Substitutions in a nanobody against a RelE family toxin

The target is a bacterial RelE family toxin, from a toxin-antitoxin system.

Target sequence: MKFVLARTKKFKKSFKKLHLKDKDEAIYIDVVSKLLNGIPLDKKYKDHLLKGNTEQYKECHLKPDLLLIYRLHKNEVQLIDIGSHSELFE

Starting nanobody, numbered sequentially along the chain: EVQLVESGGGLVQPGRSLTLSCAASGFTFGYLFAGWYRQAPGKQRELVAAIAPEKAIYADSVKGRFTISRDNAKNSIYLQMNSLRPEDTALYYCAAVPEIERANLYWGQGTQVTVSS

The predicted pose of the binder on its target:
């Protein structure tokens, strides 16, 4: 099953401001490509549903303090936001 | 119809070079990312190199030996592979996500690179 990629305005702004290092951007690209192919993420990414979220947002850890917030909805991978824990939740 | 077509694979001796090409058709070219993946027998497909709008990105195992580039006029991306090693032997795939609001991930058919004496 193939998904279509969609990105929110918030995601686009956050991604641009992060100026990801090459290694981190490679991880981001690899993770997004797996999501678009419907391939389960490796356990190291700690992919899980966000607690108490009615929008069914998911979180995965590109690295310990770099989080990708996304949703799988109507054959879309929707990238909602990206950042450190403090940037996203505090 | 959107298509990605790889070419340039082959059998080469260790230490030699190859250039892979990936031609896109079926859309006006612009992408969120495009790149090269490879899959050796019995292994998972892995990212080799990618190009995003502002920079190129490489796996550690190929950094300094491989160079990704693009030619927007020809709707193509390239992978220059120098100092090839037997462990670079794999089926190489081009992949791209167009820069549009709702984008598919597209893959080519793959081109075989074999590095052997």
């Amino acid at each position: 099953m193939k998904f279509v990629l969609a990105r929110t305005k918030k995601f686009k702004k956050s991604f641009k401001k992060l100026h990801l290092k090459d290694k981190d951007e490679a991880i981001y690209i690899d993770v997004v490509s797996k999501l678009l192919n419907g391939i389960p993420l490796d356990k190291k990414y700690k992919d899980h549903l966000l607690k108490g979220n009615t929008e069914q947002y998911k979180e995965c850890h590109l690295k310990p303090d770099l989080l990708l917030i996304y949703r799988l909805h109507k054959n879309e991978v929707q990238l909602i936001d990206i950042g450190s824990h403090s940037e996203l939740f505090e | 119809e959107v298509q990605l077509v790889e070419s340039g694979g082959g059998l080469v001796q260790p230490g030699r070079s190859l250039t892979l090409s990936c031609a896109a058709s079926g859309f006006t070219f612009g992408y969120l990312f495009a790149g090269w993946y490879r899959q050796a027998p019995g292994k998972q497909r892995e990212l080799v190199a990618a190009i995003a709008p502002e920079k190129a990105i490489y796996a550690d195992s190929v950094k300094g030996r491989f160079t990704i580039s693009r030619d927007n006029a020809k709707n193509s991306i390239y992978l220059q592979m120098n100092s090839l090693r037997p462990e670079d032997t794999a089926l190489y795939y081009c992949a791209a996500v167009p820069e549009i609001e709702r984008a598919n991930l597209y893959w080519g058919q793959g081109t075989q690179v074999t590095v052997s004496s």

Every structure and every effect on binding described here is a computed prediction, and none has been measured.

Is A56K+I57V good or bad for binding? Good, by prediction. In the binder's CDR2, Ile57 rests against target Glu25 and Ala26, whereas the smaller Val57 sits against Asp22 and Ala26. Binder residue 56 only grazes target Asp22, as alanine or as lysine. Valine may fit the helix better, or lysine may suit its acidic surroundings, but this trial cannot separate the two. The variant becomes the parent sequence, the best design so far, on which the next trial builds.

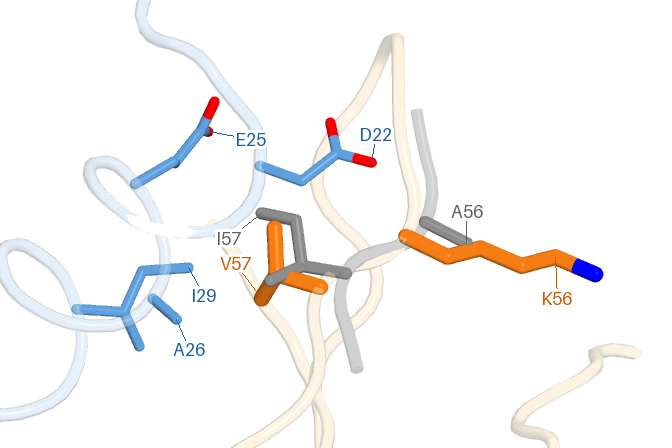
Binder substitutions I57V and A56K, with old side chains in gray, new ones in orange, and target Asp22, Glu25, Ala26 and Ile29 in blue. In every panel, a dashed line is a polar contact in that particular model; the discussion ignores those that don't recur across predictions.

How does F33W stack up against the parent sequence? Far ahead in predicted binding. Phe33, in the binder's CDR1, lies against target Ile29 and Val32. Tryptophan keeps those helix contacts and also reaches Leu5 on a target strand, so its larger ring probably fills the hydrophobic space between helix and strand more completely. As the only change, F33W earns the credit, and it is carried forward.

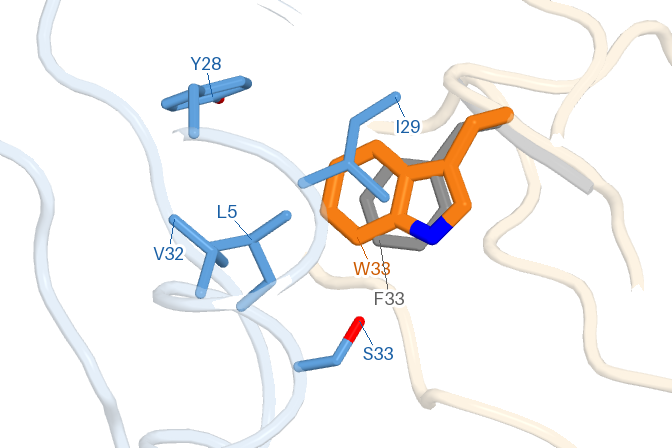
F33W beside target Leu5, Tyr28, Ile29, Val32 and Ser33.

Does K55M+I100Y outperform the parent sequence? No, it is predicted to underperform, and it is dropped. Binder Lys55 forms salt bridges with target Asp22 and Glu25 and a hydrogen bond to the backbone of Leu20. Methionine still lies against the acidic residues, but without a charged tip it loses those bonds. Binder residue 100 skims target Arg7 either way. Losing the lysine is the likelier cause, and a new salt bridge from binder Lys63 to target Asp22 evidently does not compensate.

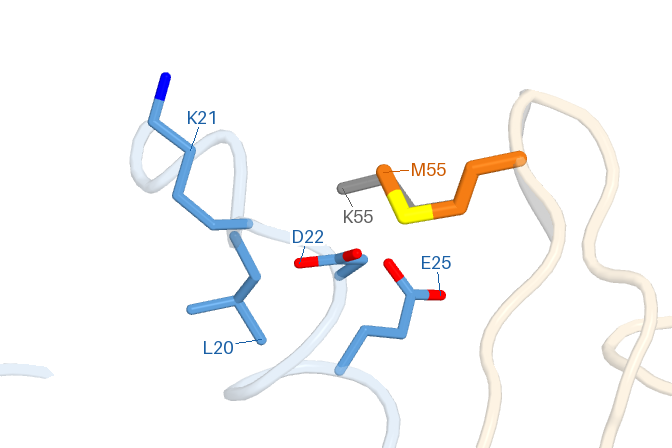
K55M beside target Leu20, Lys21, Asp22 and Glu25.

Is W33S+A52W+E101V good or bad for binding? Very bad, with no reliable binding arrangement predicted, so the parent sequence stands. Serine removes the binder ring that covers target Leu5, Ile29 and Val32. Tryptophan adds bulk where binder Ala52 just reaches target Glu25, and valine removes the charge that pairs binder Glu101 with target Lys12. Any of these could contribute.

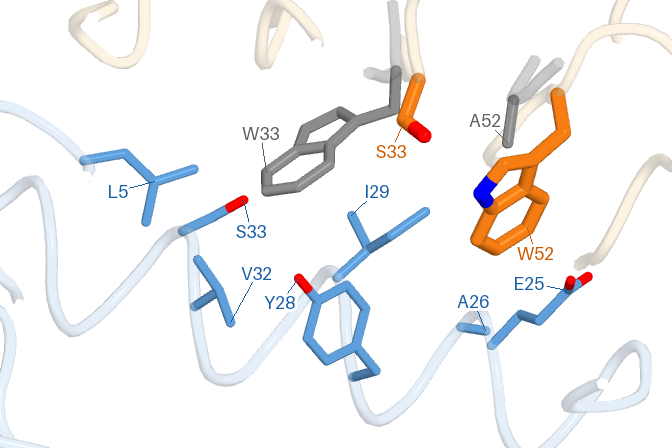
W33S and A52W, with target residues including Leu5, Glu25, Ile29 and Val32.

How does V57I compare with the parent sequence? It falls behind in predicted binding. Isoleucine returns to target Glu25 and Ala26 and gives up valine's contact with Asp22. Because binder Lys56 stays in place, this trial isolates position 57 and supports a role for valine in the first trial's gain. Isoleucine's particular shape may sit less comfortably on this helix. Val57 stays.

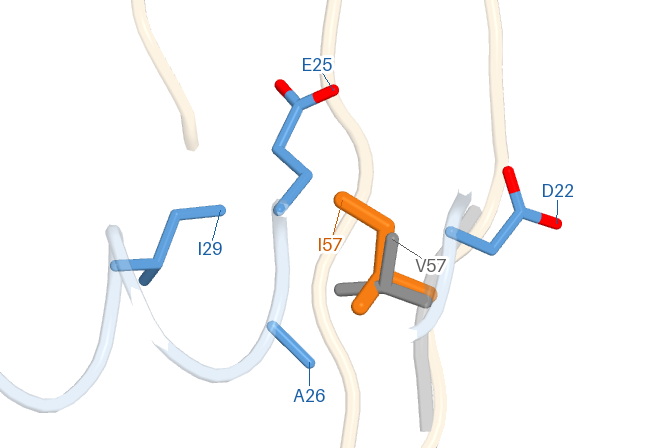
V57I beside target Asp22, Glu25, Ala26 and Ile29.

Does Y58F+Y106R outperform the parent sequence? No, its predicted binding is far worse, and both tyrosines are kept. Binder residue 58 only brushes target Ala26 with either ring, and residue 106, in CDR3, has no lasting contact with the target before or after. Binder Gln44 even gains a contact with target Ile39. The contacts do not explain this loss.

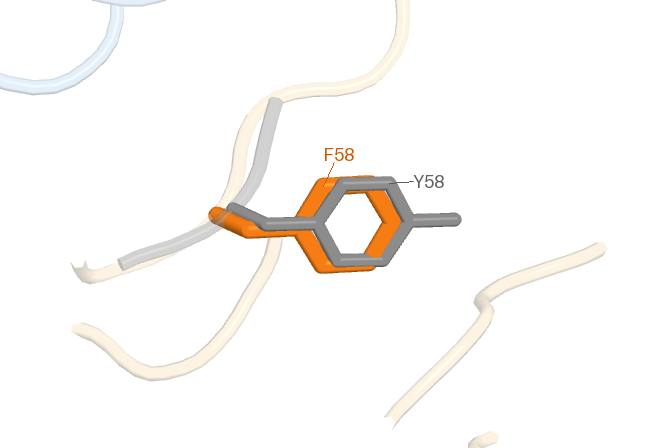
Y58F, with no target residue near enough to be drawn.

Is W33Y+E101D good or bad for binding? Very bad: the prediction cannot settle on a complex, and neither substitution is kept. Both look conservative, yet tyrosine is smaller than binder Trp33 and brings a hydroxyl toward hydrophobic target Leu5, Ile29 and Val32. Aspartate keeps the charge of binder Glu101 but has less reach toward target Lys12. Preserving aromatic character and charge is not enough here, though either change could be responsible.

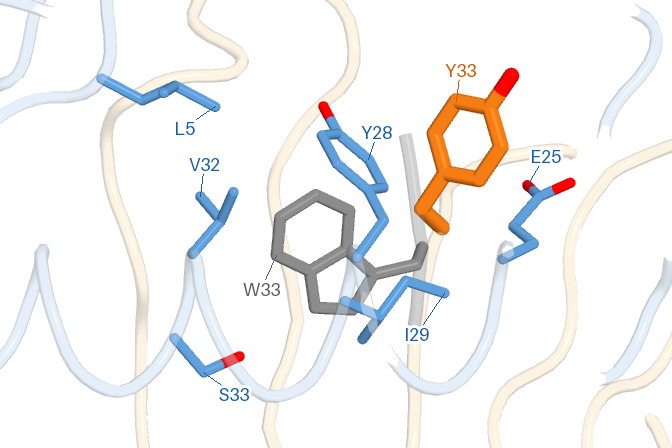
W33Y laid onto the earlier design's pose, with target residues including Leu5, Ile29 and Val32.

Where does A52T+K56D+L105M stand against the parent sequence? Ahead of it in predicted binding. Binder Thr52 adds a light touch on target Ile29 to the one on Glu25, while residue 56 stays at the fringe of target Asp22 despite its reversed charge. In CDR3, Met105 covers target Ser33 and Leu36 as leucine does. Elsewhere, binder Gln44 gains contact with target Ile39 and a hydrogen bond to the backbone of Pro40. This suggests a small shift in how the nanobody sits, for which no single substitution can take credit. All three enter the parent sequence.

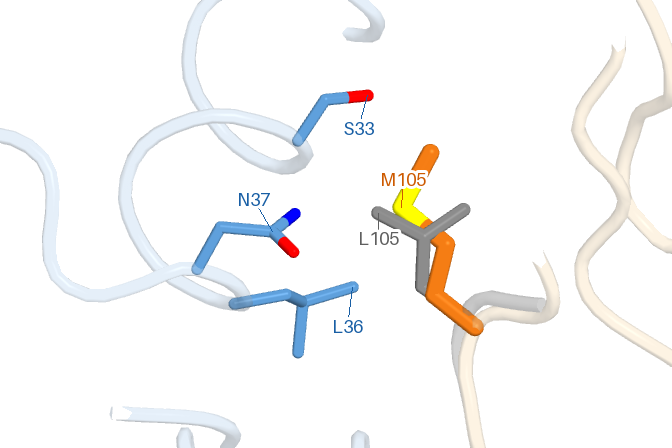
L105M beside target Ser33, Leu36 and Asn37.

Does V57D+E101D outperform this new parent sequence? No, it is predicted to do far worse, with no dependable placement on the target, and it is discarded. Binder Val57 now lies against target Asp22, Glu25 and Ala26, so aspartate would press a negative charge into an acidic patch. Repulsion is plausible, but E101D again shortens the binder's partner for target Lys12 and may share the blame.

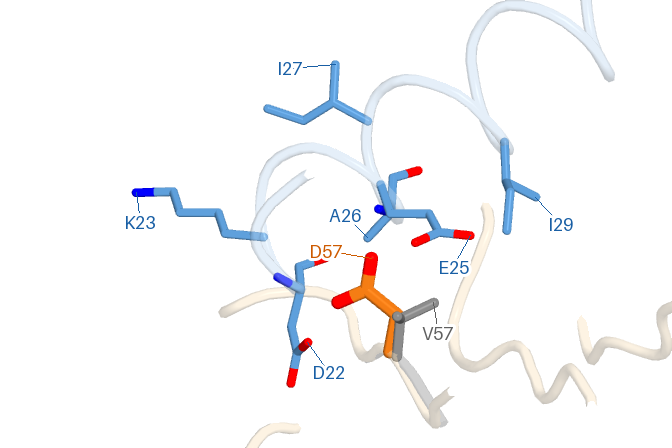
V57D laid onto the earlier design's pose, with target residues including Asp22, Glu25 and Ala26.

Is W33I+V57Y+M105F good or bad for binding? Very bad, and with no trustworthy complex predicted, the parent sequence remains. Isoleucine lacks the broad face that binder Trp33 offers target Leu5, Ile29 and Val32. The other substitutions put rigid rings where binder Val57 and Met105 already meet the target helix. Too little bulk at one site and too much at the others is a reasonable but unproven reading.

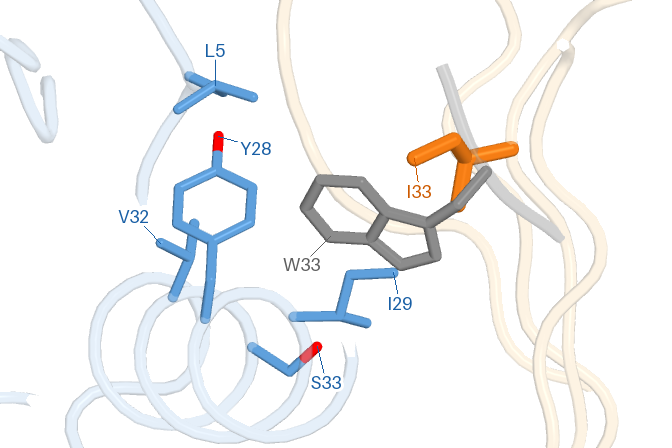
W33I laid onto the earlier design's pose, with target residues including Leu5, Ile29 and Val32.

How does A34M+D56T+N104R stack up? Roughly level in predicted binding, so the parent sequence is unchanged. Binder residue 34 makes no consistent target contact in either form, Thr56 grazes target Asp22 as aspartate does, and Arg104 loses asparagine's faint touch on target Val4. Binder Ala50 gains contact with target Ile29, while binder Lys55 lies less closely against target Asp22. These peripheral changes seem to matter little, or to cancel.

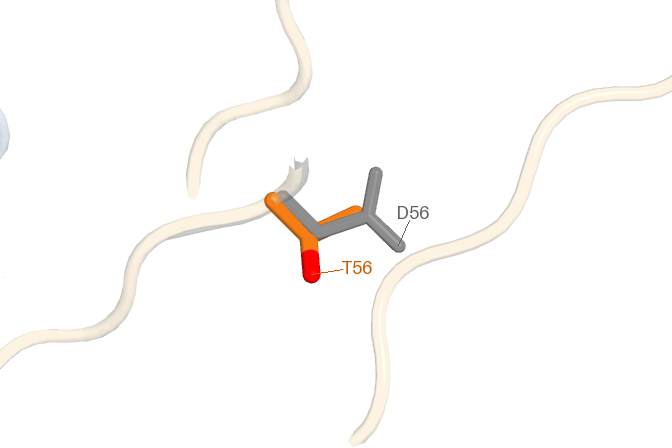
D56T, with no target residue close enough to appear.

Does E101L+R102K outperform the parent sequence? No, they are predicted to perform alike, and the pair is not adopted. Binder Leu101 gives up the salt bridge to target Lys12 and only brushes Leu5 and Ala6. Binder Lys102 keeps arginine's salt bridge to target Glu76 but loses Val4, and binder Ala50 gains contact with target Ile29. The Lys12 bridge thus appears dispensable in this setting, which cautions against blaming the earlier losses on that bridge alone.

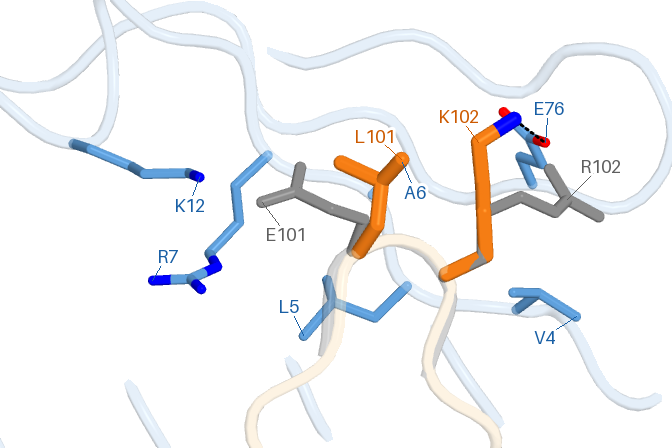
R102K and E101L, with target residues including Val4, Leu5, Lys12 and Glu76.

Is K55R good or bad for binding? Neither, by prediction, so binder Lys55 stays. Arginine lies less snugly against target Asp22 and Glu25 but preserves the salt bridges to them and the hydrogen bond to the Leu20 backbone. Set beside the methionine variant, this suggests that the position needs a positive hydrogen bond donor more than a particular shape.

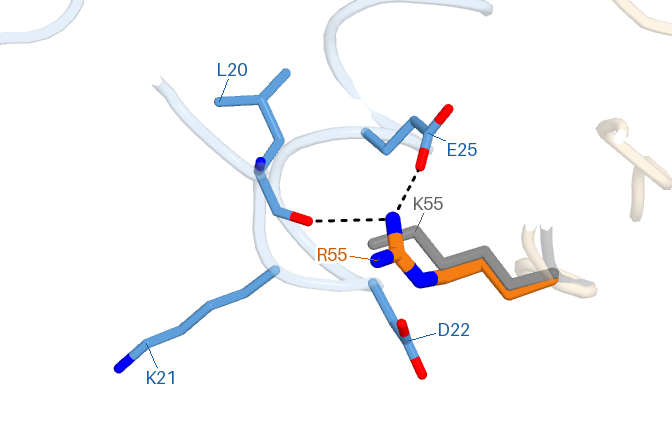
K55R beside target Leu20, Lys21, Asp22 and Glu25.

How does Y58M+A103W fare against the parent sequence? It comes out behind in predicted binding and is set aside. Binder Trp103 keeps alanine's backbone-to-backbone hydrogen bond with target Leu5 and adds close contact there. However, binder Glu101 loses its bridge to target Lys12, and binder Arg102 no longer nestles against target Glu76, so the large ring may disturb CDR3. Binder residue 58 still only skims target Ala26, but both variants that replace Tyr58 lose ground, so Y58M may contribute too.

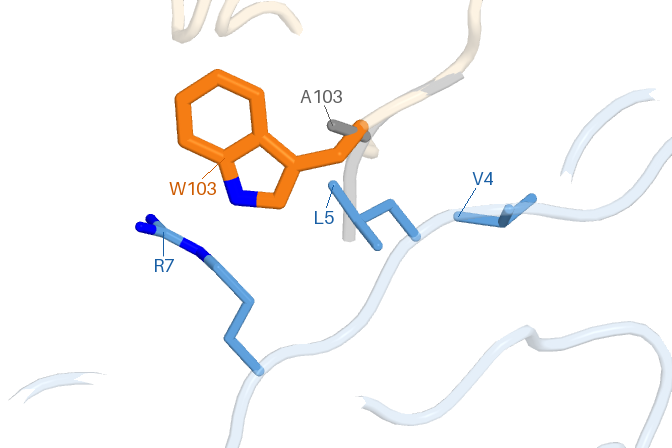
A103W beside target Val4, Leu5 and Arg7.

Does V57L outperform the parent sequence? No, their predicted binding is about the same, and valine is retained. Leucine covers the same target residues, Asp22, Glu25 and Ala26, although nearby binder Lys55 loses its close fit against the acidic pair. Since leucine is tolerated and equally large isoleucine does worse in an earlier parent sequence, branching may matter more than one extra carbon.

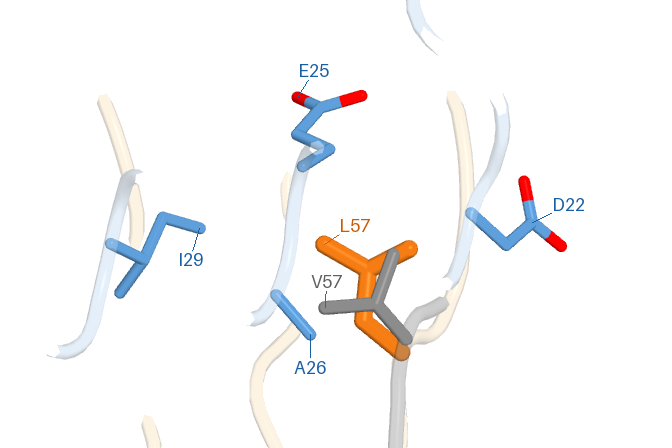
V57L beside target Asp22, Glu25, Ala26 and Ile29.

Is L32V+A50W good or bad for binding? Very bad: no convincing complex is predicted, and the parent sequence holds. Valine shortens binder Leu32, which leans on target Arg7. Tryptophan replaces binder Ala50, a tiny side chain already within reach of target Ile29. Crowding there could push the proteins apart, though a cost from L32V cannot be excluded.

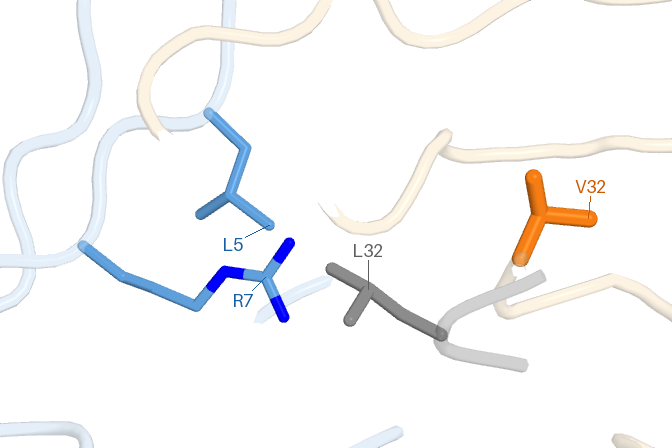
L32V beside target Leu5 and Arg7.

How does W33Y+T52H+R102N compare with the parent sequence? Far behind, with no well-defined binding mode predicted, so it is dropped. Tyrosine again replaces the binder tryptophan at target Leu5, Ile29 and Val32, histidine adds bulk near target Glu25 and Ile29, and asparagine cannot form a salt bridge with target Glu76. Every variant that replaces Trp33 does far worse, but each carries other substitutions, so F33W remains the cleanest evidence for that ring.

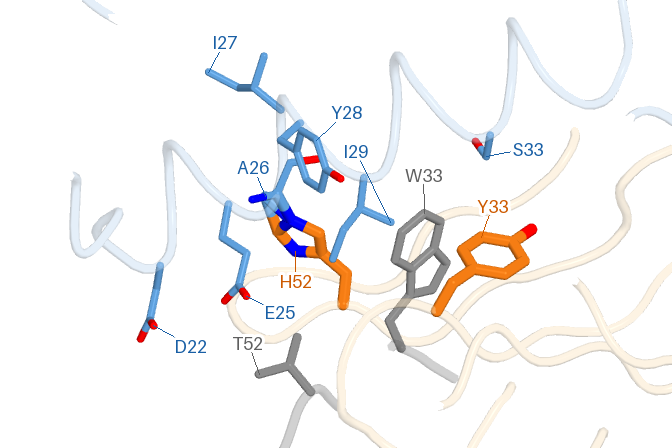
W33Y and T52H, with target residues including Glu25, Tyr28, Ile29 and Ser33.

Does D56A+E99D outperform the parent sequence? No, the two are predicted to bind alike, and neither substitution is carried forward. Binder Ala56 remains at the edge of target Asp22. Binder Asp99 forms a salt bridge with target Arg7 where glutamate has no stable contact, and binder Ala50 gains contact with target Ile29. The added bridge may bring little because charged groups must give up favorable interactions with water in order to pair.

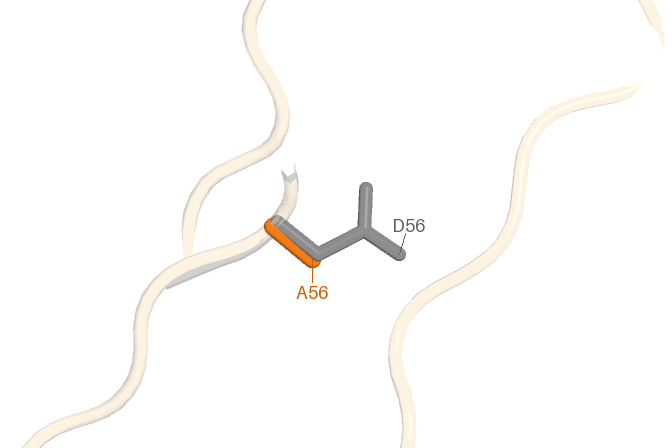
D56A, with no target residue within drawing range.

The best design overall is the parent sequence established by A52T+K56D+L105M. It differs from the start by F33W+A52T+A56D+I57V+L105M, its predicted binding is far better, and its interface is modelled with confidence.

Final sequence: EVQLVESGGGLVQPGRSLTLSCAASGFTFGYLWAGWYRQAPGKQRELVAAITPEKDVYADSVKGRFTISRDNAKNSIYLQMNSLRPEDTALYYCAAVPEIERANMYWGQGTQVTVSS

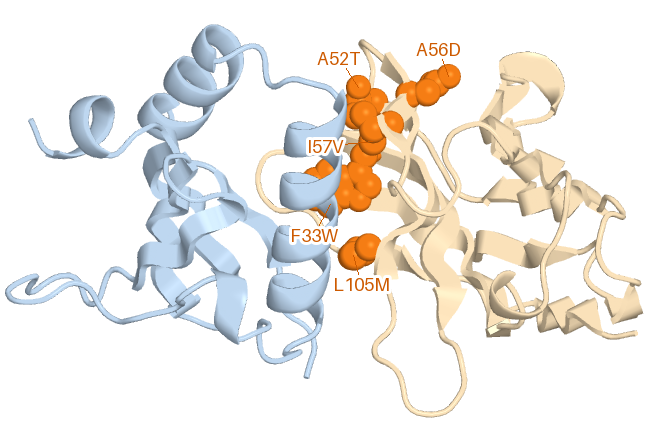
The whole final complex, with the target in pale blue, the binder in pale orange and side chains that differ from the start as orange spheres.

What, then, does this target want from a binder? The predictions most clearly favor tryptophan at binder position 33, spanning target Leu5, Ile29 and Val32. At the acidic patch of target Asp22 and Glu25, they favor lysine or arginine at binder position 55, with valine or leucine at 57. In the best design's CDR3, a positive residue at 102 pairs with target Glu76, small Ala103 bonds to the backbone of target Leu5, and flexible Met105 covers target Ser33 and Leu36. Binder position 56 accepts varied side chains, and Glu101 can be replaced in at least one combination.

The modelled interface also draws on the framework, which these trials leave unchanged. Binder Tyr37, Gln44, Arg45, Leu47 and Trp107 form hydrogen bonds with target Ser33, Pro40, Lys34, Asp30 and Asn37 respectively, and binder Asp60 pairs with target Lys23.

On the binder, the predictions disfavor shrinking Trp33, removing the charge at 55, and placing isoleucine, aspartate or tyrosine at 57. They also disfavor combinations that put large rings at 50, 52, 103 or 105, shorten Leu32, or replace Tyr58 and Tyr106. Most of these warnings rest on substitutions made together, so they apply more firmly to the combinations than to any one residue.